Tuning a nanobody to a butterfly odorant-binding protein

A helical aspartate, with acidic and basic neighbors on one side and a partly hydrophobic loop on the other, marks this site on general odorant-binding protein 83a-like from Papilio. The binder is a nanobody, numbered sequentially along its chain. All structures and effects here come from computation, not experiment.

Target: MQISAILICLLVIQGSQVHATFKRGILECVEESKVSPQLVLQVTSGNWDVREDYRLKVWALCLLLKAKMMSKDGVFHLDVALTGVPENERRTVDKAIDDCLYKTIHKPEETAWHFLRCYHKNHPKYSFL

Starting nanobody: DVQLVESGGGLVQPGGSLRLSCAASGRTYSSAYLGWFRQAPGKAREFVVAIRLAGRTYDAVSLEGRFTISRDNAKNTVYLQINSLRPEDTAVYYCASLSLYGPGLASNPSAYDYWGQGTLVTVSS

In silico complex, binder last:
């Protein structure tokens, strides 16, 4: 337990810049996407099974754009996503990303929403939020 | 920067096997794909196979499974095993790395950021 708490703290430290960018982006991206703040509150509280809303997908893309993890054309920047991830966690994080992106060829906002929902439902211990 | 050095090329008989190595150094932790391409004399560079850090592989369908990629993360090295060699496999084989992830990127040589200098494989008649 104490060893696990130390490892969790180290992982949080390594990923804190991406996490901090996501935290700052939550409200900024509500403003930019015009999505309902109540809907975003549900998602950020862990309810990813909300009714899909286009503005929510734009909000998701806005978050990934601000973190520089995705470009406007929907291409994912794995180098950014893995920056600062400890070596022993890189394969785990890469697999989580790949499982949620490997077949997506749709609009960037669709890709962004699918990724965030898929990743957080499948790997809640390594949340970006 | 990522630097890639291929090795293991040479002259082989038809039906033989060969194992190529690609040693990667530099910022290798940021590579989404490490891949093998080949270029026969007078032809365009052709996708062979690619591998992700977590192990998913992407093969050129036309090569009928004769080409197998593997990765040793401790050595930052990828390997290309070529079996049942044919004269049409004669080419310079290149290792390449790509940091972007998206549909169709693994097989697109124009998407790859860094390239090795190549290793020649010659299959005699």

Each step mutates the incumbent, the best design so far, and is compared with it.

1. What does Y29F/S99L/Y101E do? Binder Y29 in CDR1 rests on target R90. In CDR3, S99 and Y101 pair backbones with target L78 and F76, and Y101 also contacts target D98, L101 and Y102. The combination is predicted to be deleterious. No reliable pose emerges, perhaps because glutamate replaces a well-packed ring with negative charge near target D98.

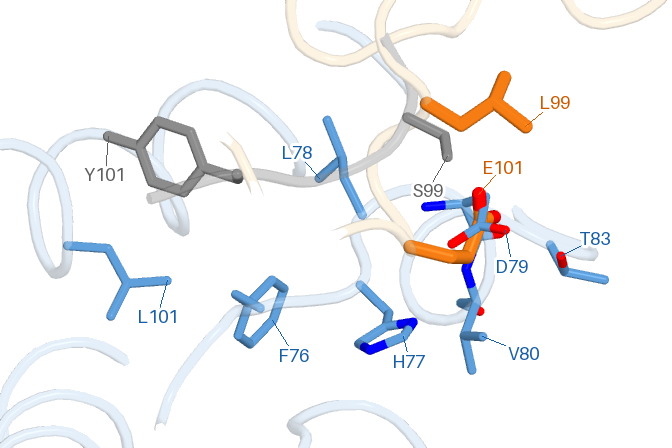
Y101E and S99L on the earlier pose near target F76, L78 and D79, with old side chains gray, new ones orange and target residues blue. In every panel, a dashed line is a polar contact in that particular model; the text counts only contacts that most of the models share.

2. How does R52Y/A54Y fare in CDR2? Binder R52 forms salt bridges with target D94 and D98, while A54 hydrogen-bonds to D94 through its backbone. The pair is predicted to be neutral, and the incumbent stays. Y52 lies against target D98, and Y54 only grazes target R91 and K95. Aromatic packing may offset the lost polar contacts.

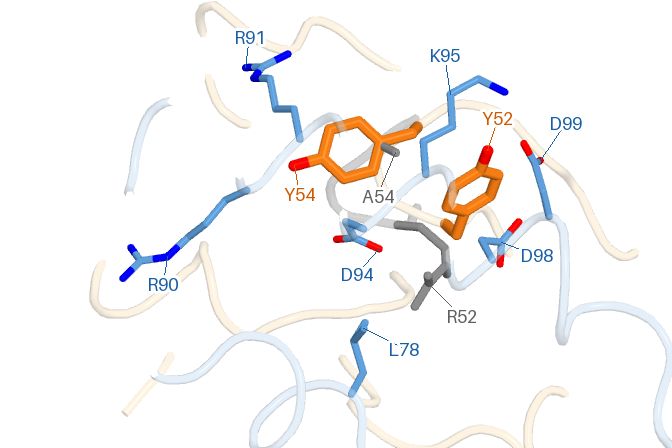
R52Y and A54Y beside target D94, K95 and D98.

3. What about S31D/Y101P/L105T? Binder S31 and L105 brush target L78 and V75, respectively, while Y101 pairs with target F76. The variant scores below the incumbent. Its placement is uncertain; proline lacks both the aromatic ring and a backbone NH, a plausible but unisolated cause.

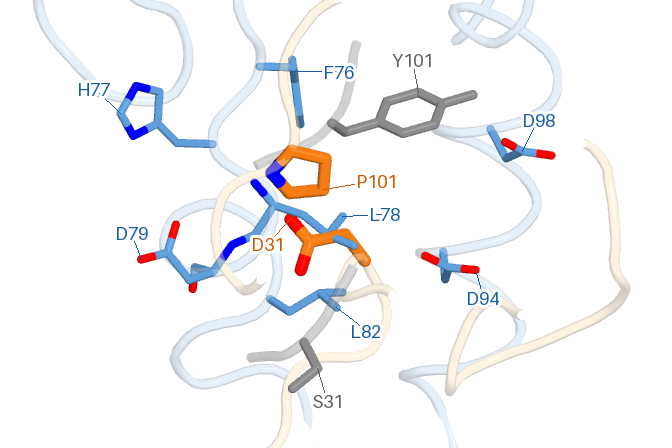
Y101P and S31D on the earlier pose near target F76, L78 and D98.

4. What follows from A54S/S99R? Binder A54 sits against target D94 and K95, and S99 against target L78 and D79. This step is predicted to be beneficial and becomes the incumbent. S54 adds a side-chain hydrogen bond to target D94, and R99 extends the backbone pairing to target D79. A hydroxyl and a positive charge both suit acidic surroundings, so either may contribute.

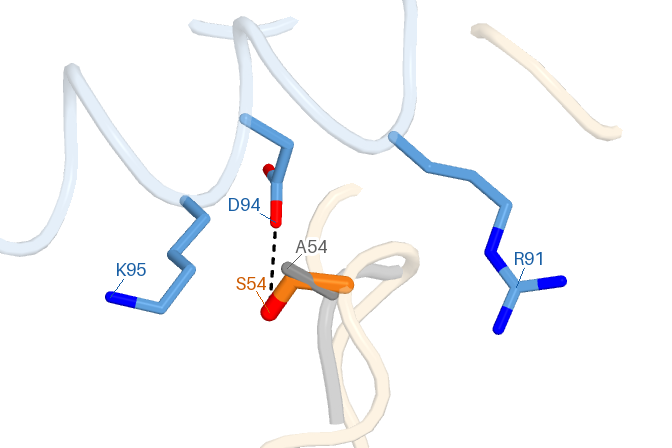
A54S beside target R91, D94 and K95.

5. How does Y29S/Y101G compare? Binder Y29 leans on target R90; Y101 pairs with target F76 and now contacts target L78, L101 and K103. The design scores far below the incumbent. It cannot be placed with confidence, probably because removing both rings strips packing from separate parts of the site.

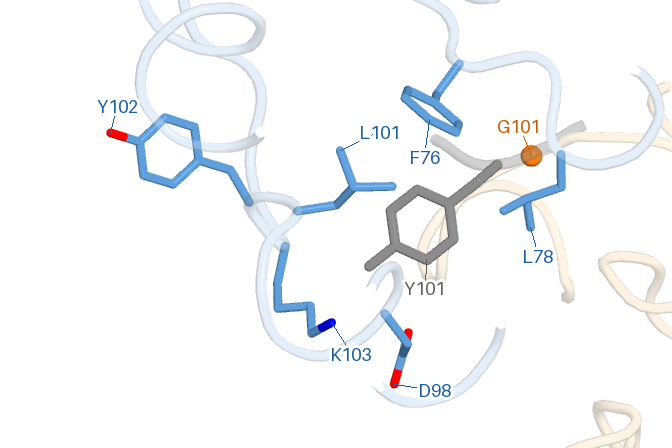
Y101G on the earlier pose among target F76, L78, L101 and K103.

6. And Y29Q/Y101E? The same binder tyrosines, by target R90 and F76, become longer polar residues. The prediction is deleterious. The model settles on no convincing arrangement, suggesting that flexible polar chains do not replace this pair of rings.

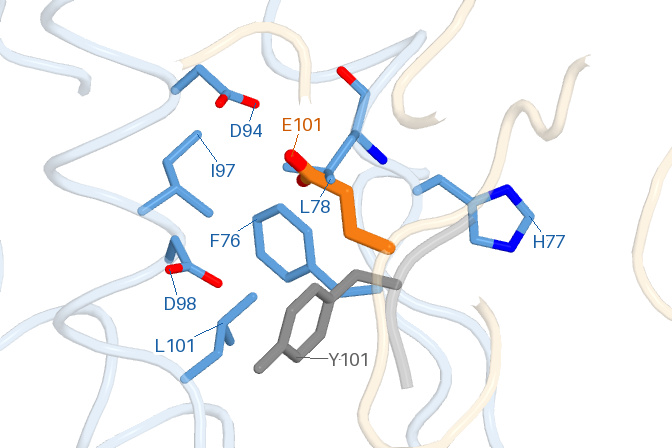
Y101E on the earlier pose near target F76, L78 and D98.

7. What is the effect of R52K/S54A/R99K? Binder R52 bridges target D94 and D98, S54 hydrogen-bonds to D94, and R99 lies along target L78 and D79. The set is predicted to be strongly deleterious. No dependable pose remains despite the conserved charge. Lysine's different shape and the missing serine hydroxyl may both matter.

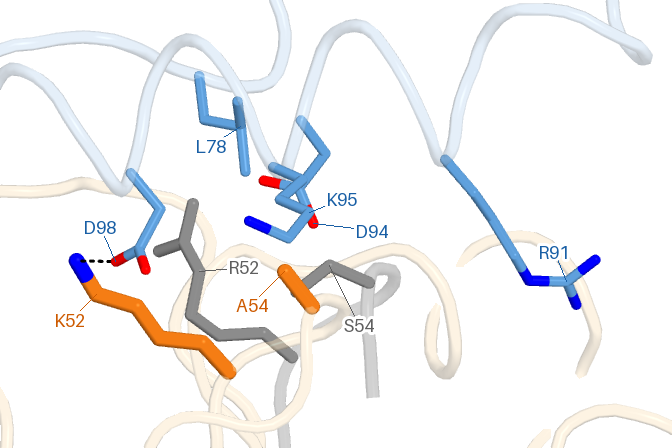
S54A and R52K near target D94, K95 and D98.

8. What happens with Y29F/S30G? In CDR1, binder Y29 meets target R90, and S30 touches target D79 in the starting model. The pair scores far above the incumbent and replaces it. The nanobody shifts: F29 skims target R91 and D94, and G30 skims target L78 and D94. Binder R52 trades its D94 salt bridge for hydrogen bonds to the backbone of target D98 and L101, although binder R27 approaches the like charge of target R90. Glycine's small size and flexibility may permit this seating, but neither mutation is tested alone.

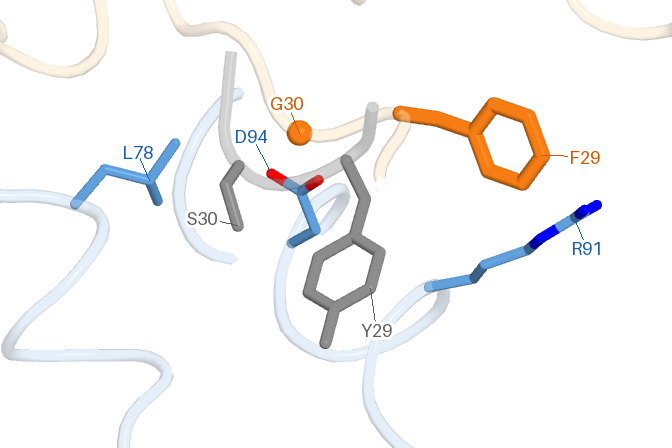
Y29F and S30G near target L78, R91 and D94, with the old binder laid onto the new pose.

9. Where does S31G/R52I/P103L lead? Binder R52 engages target D98 and L101; S31 lightly contacts target L78 and D94, and P103 target T104. A large deleterious effect is predicted. The complex has no trustworthy pose. Isoleucine offers none of arginine's polar bonds, and, unlike the tyrosine of step 2, no broad ring in exchange, which may contribute.

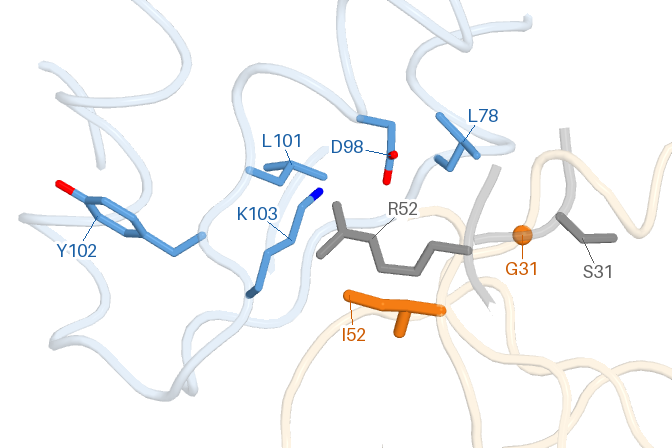
R52I and S31G near target L78, D98 and L101.

10. What comes of S31M/R99Y/Y101K? Binder S31 grazes target L78, R99 now forms a salt bridge with target D79, and Y101 nestles among target F76, L78, D98 and L101. This variant falls far below the incumbent. Its position is unresolved. Lysine could complement D98, but probably fits the hydrophobic neighbors poorly, and the bridging arginine is gone too.

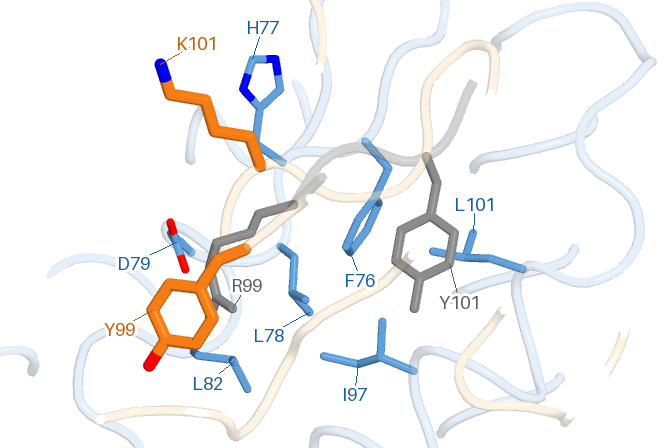
Y101K and R99Y on the earlier pose near target F76, L78, D79 and L101.

11. What do L34M/Y58N bring? Neither binder L34 in CDR1 nor Y58 in CDR2 steadily contacts the target. Together the mutations are predicted to be strongly deleterious. The new residues also stay clear, yet the pose moves: binder R52 and S54 regain bonds to target D94, and R52 releases the backbone of target D98 and L101. Direct contacts do not explain this; altered loop support is one possibility.

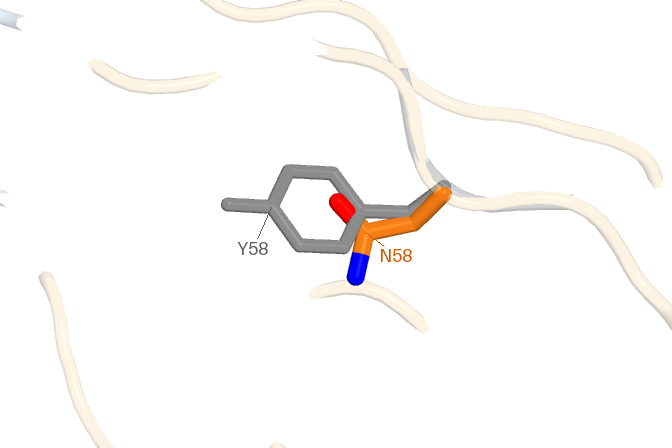
Y58N, with the old binder laid onto the new pose and no target residue close enough to draw.

12. How is G30D/L100G received? Binder G30 lies just within reach of target L78 and D94, and L100 in CDR3 covers target V75 and H77. The result ranks far below the incumbent. No firm pose is found. Aspartate may be repelled by D94, while glycine removes leucine's hydrophobic contact.

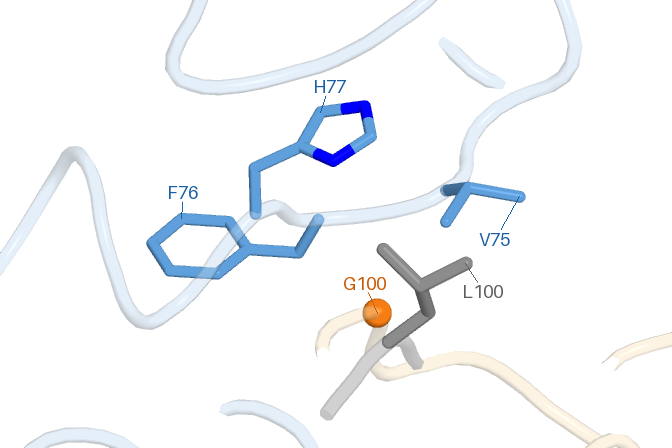
L100G beside target V75, F76 and H77.

13. What does F29Y/Y58N/L105I change? Binder F29 brushes target R91 and D94, Y58 has no lasting target contact, and L105 rests on target V75. The trio is predicted to be beneficial and takes over as incumbent. Y29 now fits against target L82, R90 and R91 and hydrogen-bonds to target E87 and R90. Binder T28 gains a bond to target R91, and R27 no longer crowds R90. I105 keeps the V75 contact, while N58 makes none. The restored hydroxyl is the likeliest contributor, though not isolated. Y58N also appears in step 11, so its own effect is unclear.

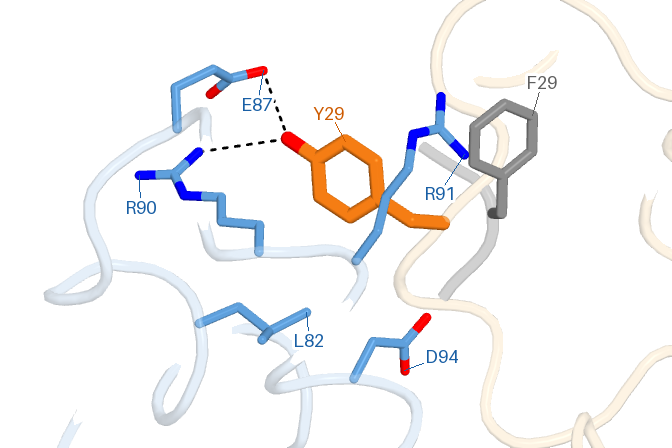
F29Y among target L82, E87, R90 and R91.

14. What results from Y101L/G102S? Binder Y101 sits among target F76, L78 and L101 and hydrogen-bonds to target D98; G102 grazes target T104. The pair scores well below the incumbent, a large drop. The docking becomes uncertain. Leucine keeps hydrophobicity but lacks the ring and hydroxyl, and serine may restrict the loop.

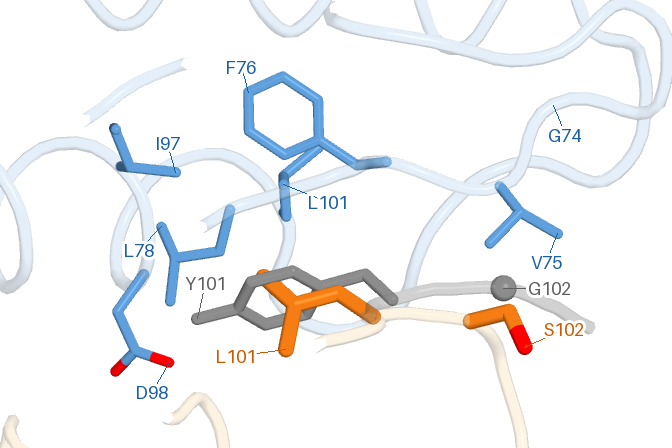
Y101L and G102S near target F76, L78, D98 and L101.

15. How does G30D/A32P/R99S turn out? Binder G30 now bonds to target D94 through its backbone, A32 skims target L78 and D98, and R99 lines target L78 and D79. The combination is predicted to be strongly deleterious. In a shifted pose, P32 meets L78 and S99 keeps the backbone pairing, but D30 loses steady contact. Binder R56 gains salt bridges to target D98 and D99, while T28 loses target R91 and R52 loses its bonds to the target backbone. As in step 12, aspartate near D94 may be responsible.

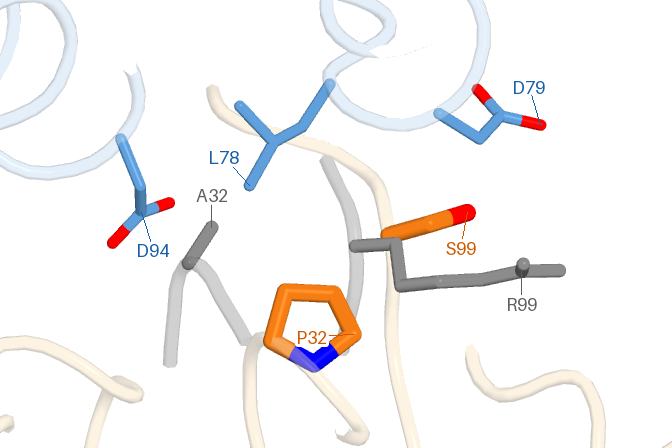
R99S and A32P near target L78, D79 and D94.

The best design comes from step 13 and carries S30G/A54S/Y58N/S99R/L105I. It scores far above the start, with a confidently predicted interface.

Final nanobody: DVQLVESGGGLVQPGGSLRLSCAASGRTYGSAYLGWFRQAPGKAREFVVAIRLSGRTNDAVSLEGRFTISRDNAKNTVYLQINSLRPEDTAVYYCASLRLYGPGIASNPSAYDYWGQGTLVTVSS

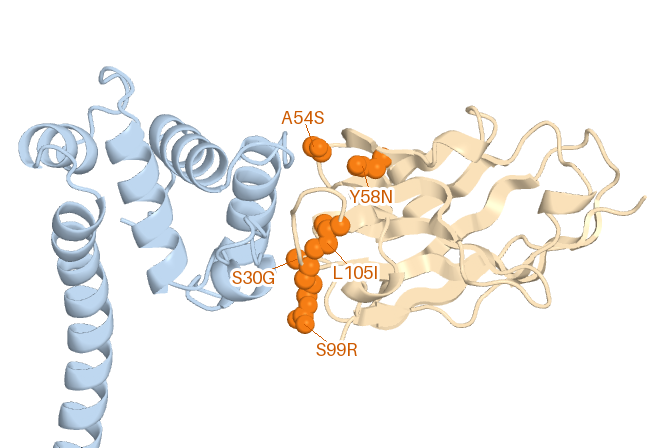
The final complex, target pale blue and binder pale orange, with side chains that differ from the start as orange spheres.

The predictions favor a binder that pairs its CDR3 backbone with target F76 and L78 and places Y101 between the hydrophobic residues and target D98. Every variant replacing that tyrosine scores lower, though each carries other mutations. Hydrophobic binder residues at 100 and 105 cover target V75, and R99 lies by target D79.

On the helical side, the favored design presents R52 and S54 to target D98, G30 to target D94, and Y29 to target E87, R90 and R91. The predictions argue against aspartate at binder position 30, losing the ring at 101 or the leucine at 100, and assuming that lysine can stand in for arginine or that residues outside the interface are free to change.